Biochemist: A lone tryptophan sits among the alanines, arginines and aspartates of a mostly helical site on our target, an acylphosphatase from Actinomycetota. The design is a minibinder of 76 residues.

Target: MTPIHDDATVARRVVVHGRVQGVFFRDTCRREATRLGVAGYIRNEPDGTVSAEFEGAPVAVDAMIAWMRQGPRHAVVDRADVEEISPSGREGFRVA

Starting binder: DEAYVRSLAPAHRRRYRRLDRLRDIAMQLLEGIVRDPGGIPPADRRRLLRSIAETYRRVPRAKREIREADARRVAQ

Predicted structure:
């Protein structure tokens, strides 16, 4: 008997391109992830992109992906590369 | 309702509270979409609405299962 439960956890890696650094992307992402109960991290990359990993309930991770494609108020997100990854058991969300 | 949640076995209580949080998150996301539908690209809006709908279907079912499992424990 397979029980029905919402313990499913998904994880995604996202890389956003565009005018994405220096626009409070990391701080606003952390606030949103905390509000939605999503674990992971966000990081500025040397090549000018922003990368993140999100882990949590499917609805919350879907919301974080949509948020990343939009970006905060002054960001210009030209492209978001999204990849499914295996959950790693992270807790909390950090700016790295 | 809080008294009931506190009465659950610890594992059941944790799952029950997580389900309440998921429902609240889904409600907040839906409210945001209704308030500003054009604030999210159509494909992302469709995906999110499907996830919200699934959450609204699954949370009450999962809570009922927890209530039934915990009632069996208490009857022991």
């Amino acid at each position: 008997m397979t029980p029905i439960h919402d313990d499913a956890t998904v994880a995604r890696r996202v890389v956003v391109h565009g005018r994405v650094q220096g626009v409070f992307f990391r701080d606003t992402c952390r606030r949103e992830a905390t509000r939605l109960g999503v674990a992971g991290y966000i990081r500025n990359e040397p090549d000018g992109t922003v990368s993140a990993e999100f882990e949590g309930a499917p609805v919350a991770v879907d919301a974080m992906i949509a948020w990343m494609r939009q970006g905060p108020r002054h960001a210009v997100v030209d492209r978001a590369d999204v990849e499914e990854i295996s959950p790693s058991g992270r807790e909390g969300f950090r700016v790295a | 309702d809080e008294a009931y949640v506190r009465s659950l076995a610890p594992a059941h209580r944790r799952r029950y509270r997580r389900l309440d949080r998921l429902r609240d998150i889904a409600m907040q996301l839906l409210e945001g979409i209704v308030r500003d539908p054009g604030g999210i690209p159509p494909a992302d809006r469709r995906r999110l609405l499907r996830s919200i709908a699934e959450t609204y279907r699954r949370v009450p079912r999962a809570k009922r299962e927890i209530r039934e499992a915990d009632a069996r424990r208490v009857a022991q």

How should I read the comparisons?

Structural biologist: The structures are predicted, and each binding outcome is computed from their interfaces rather than measured. Every candidate mutates the running best binder and is compared with it.

Biochemist: What happens with methionine in place of Leu22 and phenylalanine in place of Leu29, both in the binder's second helix?

Structural biologist: Leu22 grazes target Asp6 and Ala57, and Leu29 rests on target Ala63. Predicted binding is reduced. Met22 settles against Ala57 and Phe29 adds target Leu36, so the extra packing doesn't explain the result.

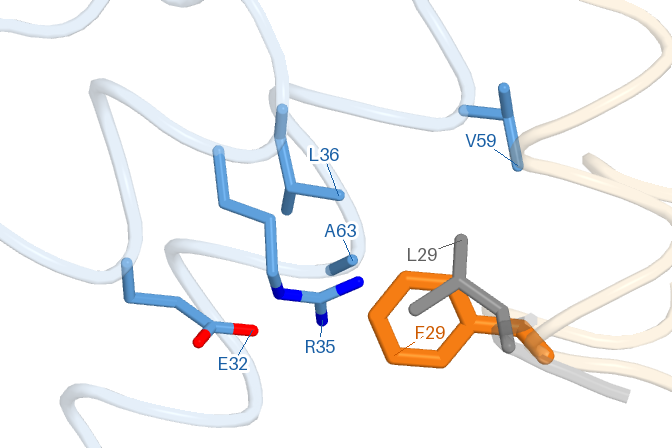
Phenylalanine (orange) in place of Leu29 (gray), with target residues including Leu36 and Ala63 in blue. Dashes in these pictures mark polar contacts in a single prediction; some don't hold up in repeat predictions, and the text doesn't count them.

Biochemist: And glutamine in place of Ile25, with tryptophan in place of Leu29?

Structural biologist: These second-helix residues meet target Leu36 and Ala63, respectively. Predicted affinity falls sharply, and the binder cannot be placed reliably. A polar group and a large ring may both fit this nonpolar patch poorly.

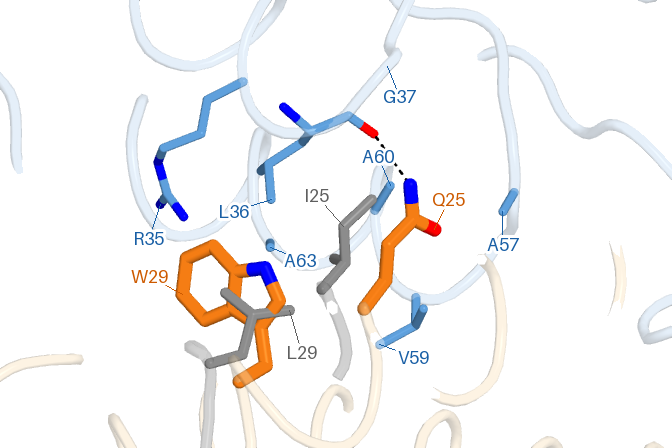
Glutamine in place of Ile25 and tryptophan in place of Leu29, with target Leu36 and Ala63.

Biochemist: What about phenylalanine in place of Leu19 and valine in place of Ser51?

Structural biologist: Leu19 brushes target Asp6, while Ser51, in the third helix, touches target Val59 and hydrogen-bonds to Asp62. Predicted binding is essentially unchanged. Phe19 reaches target Ile4, and Val51 keeps Val59 without the hydrogen bond. The binder shifts, and gains and losses may cancel.

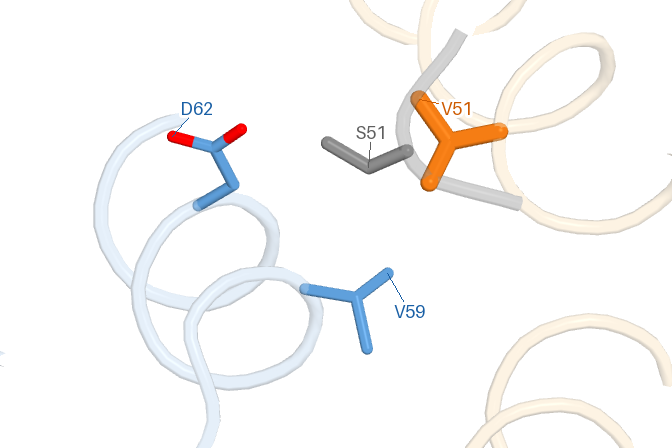
Valine in place of Ser51, with target Val59 and Asp62.

Biochemist: How does phenylalanine in place of Leu29 fare alongside isoleucine in place of Glu65?

Structural biologist: Leu29 lies against target Ala63, and Glu65, in the third helix, skims target Ile4. The candidate comes out about level in the prediction. Phe29 keeps Ala63 and Ile65 leans on Ile4, so a ring at 29 seems tolerable in this pairing.

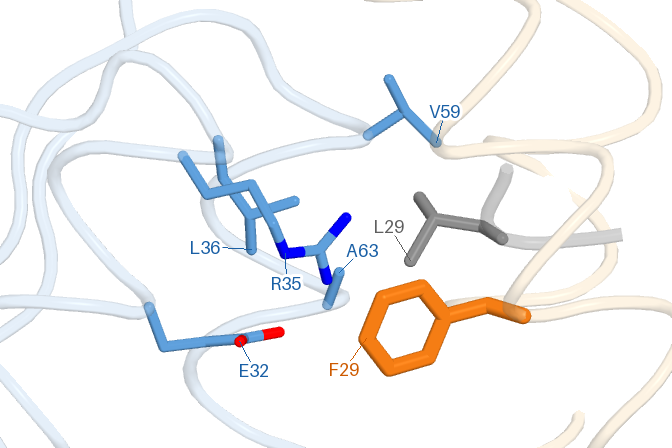
Phenylalanine in place of Leu29, with target Leu36, Val59 and Ala63.

Biochemist: And phenylalanine in place of both Ile25 and Leu29?

Structural biologist: The originals cover target Leu36 and Ala63. This is a far poorer predicted binder, with no dependable bound arrangement. Two rings a helical turn apart probably crowd this face.

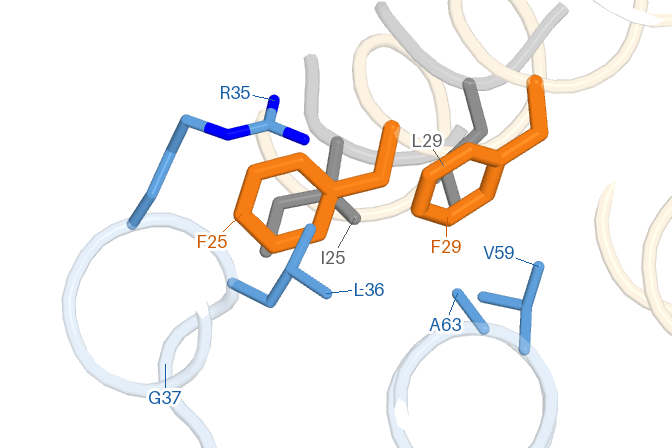
Phenylalanine in place of Ile25 and Leu29, with target Leu36 and Ala63.

Biochemist: What comes of tryptophan in place of Ile40 and valine in place of Glu65?

Structural biologist: Ile40, in the loop between the second and third helices, sits on target Ala66, and Glu65 just reaches target Ile4. The pair is predicted to weaken binding. Trp40 gains no partner for its bulk, and Val65 makes no lasting contact. Binder Arg47 also nears target Arg12, possibly adding repulsion.

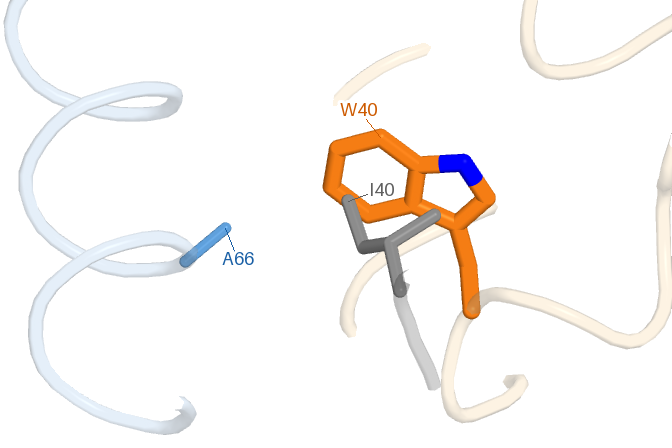
Tryptophan in place of Ile40, with target Ala66.

Biochemist: What about valine in place of Leu29 and threonine in place of Gly38?

Structural biologist: Leu29 contacts target Ala63, while Gly38, in the loop, has no steady partner. Predicted binding is improved, making this the running best. Val29 meets target Leu36 and Ala63, and Thr38 grazes target Gln70. The binder shifts: its Ile25 moves from target Leu36 to Ala60, its Ile40 gains target Trp67, and its Gln28 gains a backbone hydrogen bond with target Arg35, though its Ser51 loses its packing and hydrogen bond. The shorter valine may let the helix seat better, but neither mutation is tested alone.

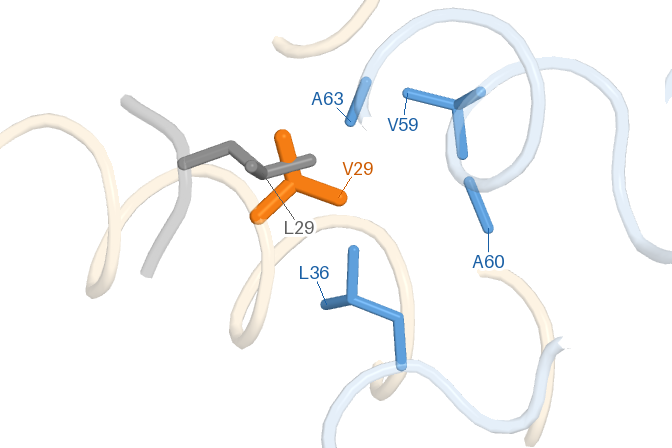
Valine in place of Leu29, with target Leu36, Ala60 and Ala63.

Biochemist: From there, what do histidine in place of Ser51 and alanine in place of Arg57 do?

Structural biologist: Ser51 now only brushes target Val59, and Arg57, also in the third helix, has no regular contact. Predicted affinity rises, and both mutations carry forward. His51 lies against target Pro58 and Val59 and hydrogen-bonds to Asp62, while Ala57 stays unengaged. The polar ring plausibly spans a gap that serine cannot, although alanine may contribute.

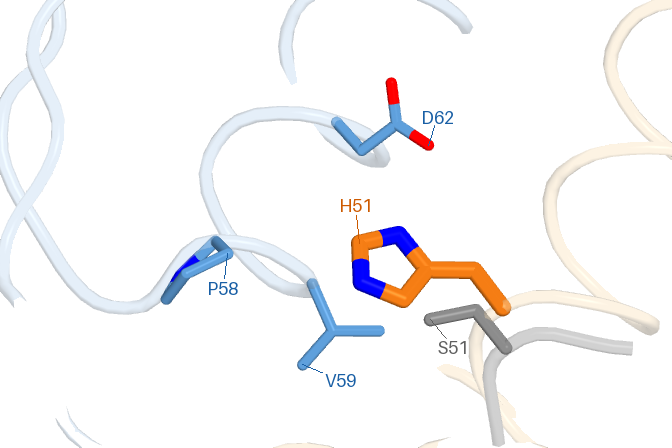
Histidine in place of Ser51, with target Pro58, Val59 and Asp62.

Biochemist: And phenylalanine in place of Gln28, with valine in place of Ile40?

Structural biologist: Gln28 has the backbone hydrogen bond with target Arg35, and Ile40 covers target Ala66 and Trp67. The candidate comes out far behind in the prediction. Phe28 trades that bond for packing against target Arg35 and Leu36, Val40 scarcely reaches Ala66, and binder Pro41 leaves target Arg69 and Gln70. A loosened loop may be part of the cost.

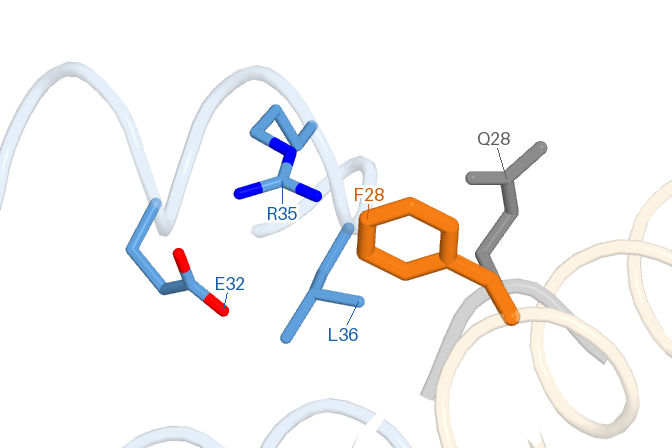
Phenylalanine in place of Gln28, with target Arg35 and Leu36.

Biochemist: How about leucine in place of Ile40 and serine in place of His51?

Structural biologist: Ile40 touches target Ala66 and Trp67, while His51 engages target Pro58, Val59 and Asp62. Predicted binding is reduced. Leu40 keeps both partners, but Ser51 merely skims Val59. Losing histidine's reach is a likely cause, though leucine may also fit less well.

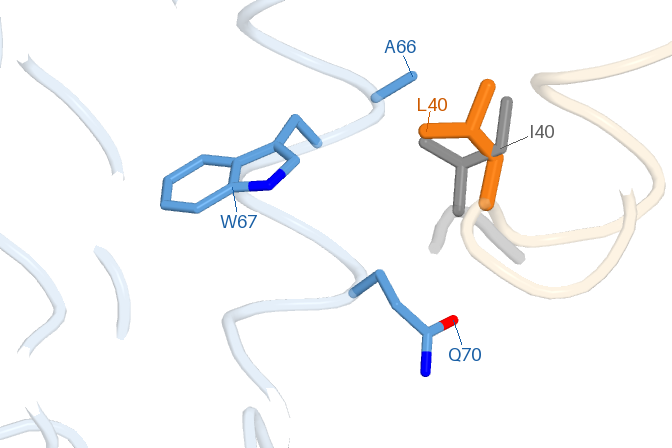
Leucine in place of Ile40, with target Ala66 and Trp67.

Biochemist: What follows from isoleucine in place of Arg15 and histidine in place of Arg58?

Structural biologist: Both lightly touch the target's N-terminal loop, Arg15 at Ile4 and Asp7, Arg58 at Asp6. Predicted affinity holds about steady. Ile15 rests against target Ile4 and Asp6, and His58 hydrogen-bonds to target Asp7. New contacts on this loop may be worth little, and neither mutation is kept.

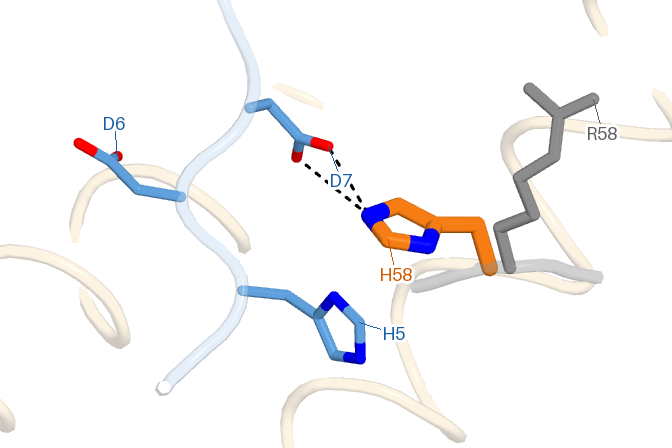
Histidine in place of Arg58, with target Asp6 and Asp7.

Biochemist: And leucine in place of both Val29 and Ile40?

Structural biologist: Val29 sits against target Leu36 and Ala63, and Ile40 against target Ala66 and Trp67. The result is a poorer predicted binder. Those contacts persist and Leu29 adds target Val59, but binder Gln28 loses its backbone hydrogen bond. A longer side chain at 29 might displace the helix, though Leu40 could share the blame.

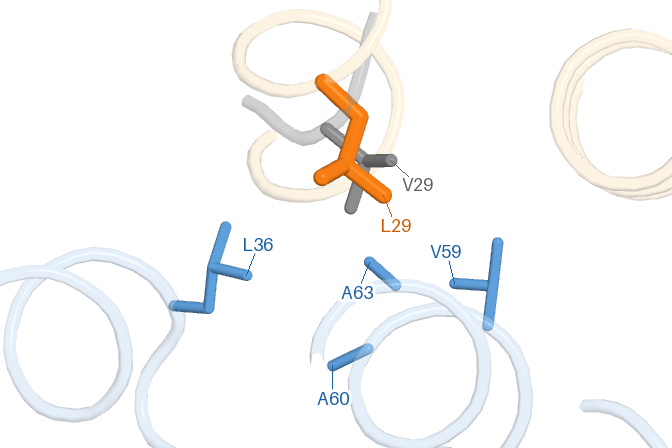
Leucine in place of Val29, with target Leu36, Val59 and Ala63.

Biochemist: What about phenylalanine in place of Gln28 with leucine in place of His51?

Structural biologist: Gln28 bonds with target Arg35, and His51 spans target Pro58, Val59 and Asp62. Predicted affinity falls. Phe28 retains the backbone hydrogen bond here, while Leu51 only presses against Asp62. A hydrocarbon cannot hydrogen-bond to that carboxylate, which may account for some of the loss.

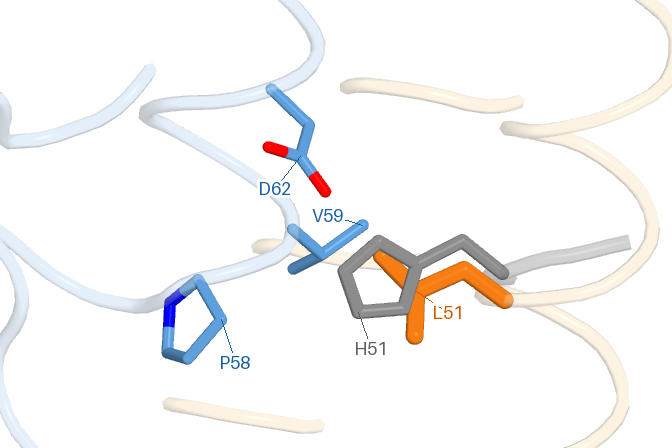
Leucine in place of His51, with target Pro58, Val59 and Asp62.

Biochemist: How do valine in place of Ile25 and arginine in place of Gly32 fare?

Structural biologist: From the second helix, Ile25 rests on target Ala60 and Gly32 grazes target Arg35. These mutations are predicted to weaken binding greatly. Val25 keeps Ala60, and Arg32 forms a salt bridge with target Glu32 and lies on Trp67. Yet binder Ile40 loses target Trp67, binder Pro41 loses target Arg69, and binder Gln28 loses its backbone bond. The arginine may be elbowing the loop aside.

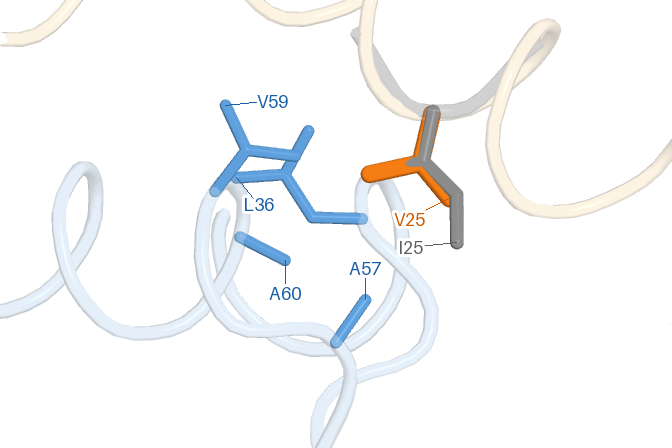
Valine in place of Ile25, with target Leu36 and Ala60.

Biochemist: And methionine in place of Ile25, with phenylalanine in place of His51?

Structural biologist: Ile25 meets target Ala60, and His51 meets target Pro58, Val59 and Asp62. This one comes out behind in the prediction. The binder docks differently, with Met25 on target Glu32, Leu36, Ala63 and Trp67, and Phe51 on target Ala63 and Ala66. The original pair probably helps set the orientation.

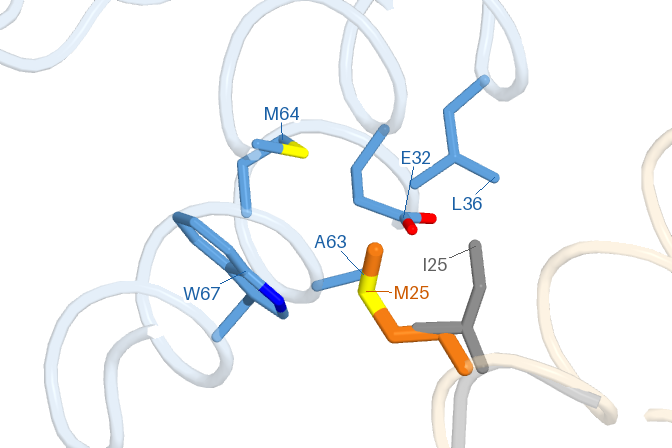
Methionine in place of Ile25, with the old binder laid onto the new pose and target Leu36, Ala63 and Trp67 shown.

Biochemist: What happens with lysine in place of Leu48 and valine in place of Glu68?

Structural biologist: In the third helix, Leu48 lies over target Asp62 and Ala63, while Glu68 has no steady partner. Predicted binding is about the same, so the running best stands. Lys48 keeps Asp62, and Val68 stays unengaged. A shift brings binder Ile25 onto target Leu36 and Val59, perhaps offsetting contacts lost nearby.

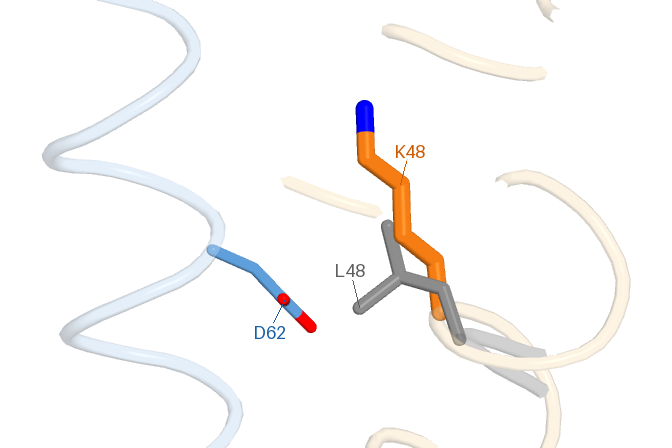
Lysine in place of Leu48 beside target Asp62, with the old binder laid onto the new pose.

Biochemist: What about lysine in place of Leu19 and threonine in place of Ile40?

Structural biologist: Leu19, in the second helix, brushes target Asp7, and Ile40 covers target Ala66 and Trp67. Predicted affinity falls steeply. Lys19 forms salt bridges with target Asp6 and Asp7, but Thr40 has only a glancing contact with Ala66. Charge pairs must compete with water and probably cannot repay the lost nonpolar packing.

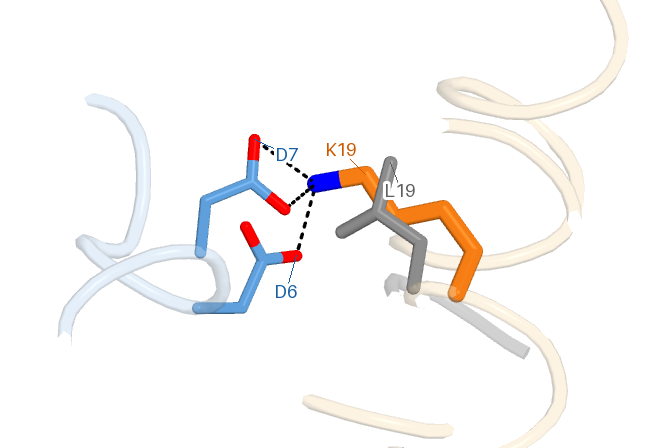
Lysine in place of Leu19, with target Asp6 and Asp7.

Biochemist: And glycine in place of Thr38, with alanine in place of Pro60?

Structural biologist: Thr38 skims target Gln70, and Pro60, in the third helix, makes no lasting contact. The candidate comes out ahead in the prediction and becomes the running best. Contacts at both positions stay the same, while binder Arg15 gains a salt bridge with target Asp6. That explains little; alanine may steady the helix, or glycine may relax the loop.

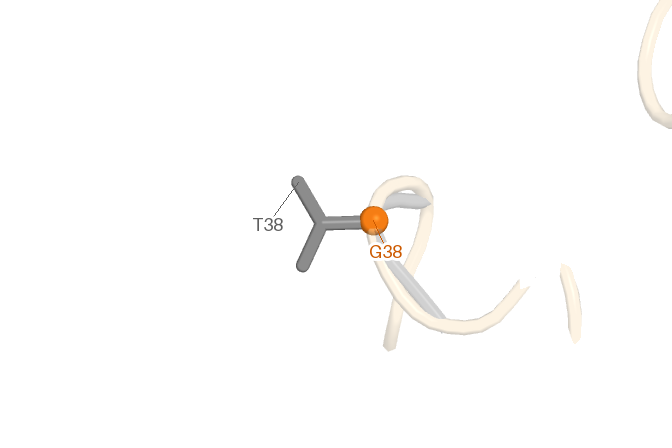
Glycine in place of Thr38, with no target residue close enough to be drawn.

Biochemist: How about serine in place of Pro41 and tyrosine in place of Asp44?

Structural biologist: Pro41, in the loop, leans on target Arg69 and Gln70. Asp44, in the third helix, touches target Ala66 and forms a salt bridge with Arg69. Predicted binding is reduced. Ser41 hardly reaches Gln70, while Tyr44 lies against Ala66 and Arg69 and hydrogen-bonds to the latter. That seems a poor exchange for a charge pair and proline's packing.

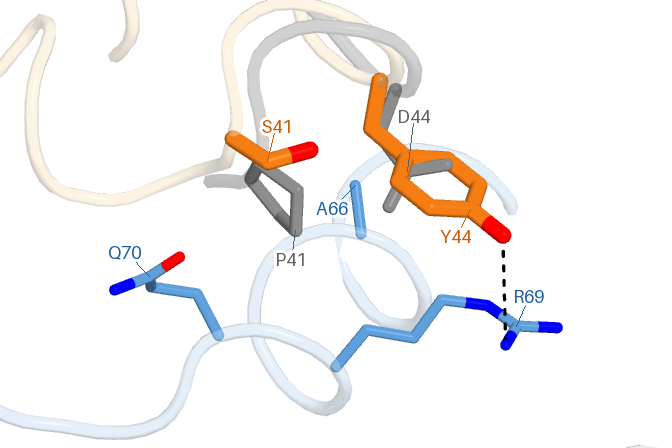
Tyrosine in place of Asp44 and serine in place of Pro41, with target Ala66, Arg69 and Gln70.

Biochemist: Which design ranks highest overall?

Structural biologist: The one carrying Val29, His51, Ala57 and Ala60, with Gly38 restored. It is a far better predicted binder than the start, and its interface is modelled with confidence.

Its sequence: DEAYVRSLAPAHRRRYRRLDRLRDIAMQVLEGIVRDPGGIPPADRRRLLRHIAETYARVARAKREIREADARRVAQ

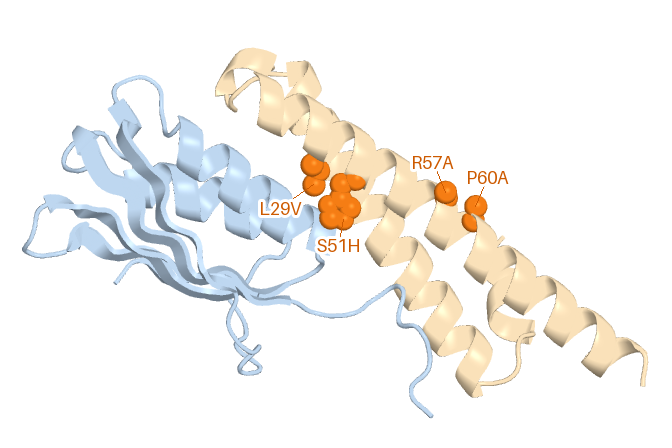
The whole final complex, with the target pale blue, the binder pale orange and side chains that differ from the start as orange spheres.

Biochemist: So what does this target want from a binder?

Structural biologist: The predictions favor compact, branched nonpolar side chains: Ile25 on target Ala60, Val29 on target Leu36 and Ala63, and Ile40 on target Ala66 and Trp67. At 51 they favor histidine, which can both pack and hydrogen-bond to target Asp62. Around that core, the best design keeps Gln28 bonded to target Arg35, Pro41 and acidic Asp44 against target Arg69, Leu48 over target Asp62 and Ala63, and Arg15 and Arg18 paired with target Asp6 and Asp7.

Because the mutations come in pairs, these preferences are inferences. With that caution, the predictions disfavor rings at both 25 and 29, a smaller or polar residue at 40, a long side chain at 32, and new salt bridges that come with a loss of the loop's packing against the target's tryptophan.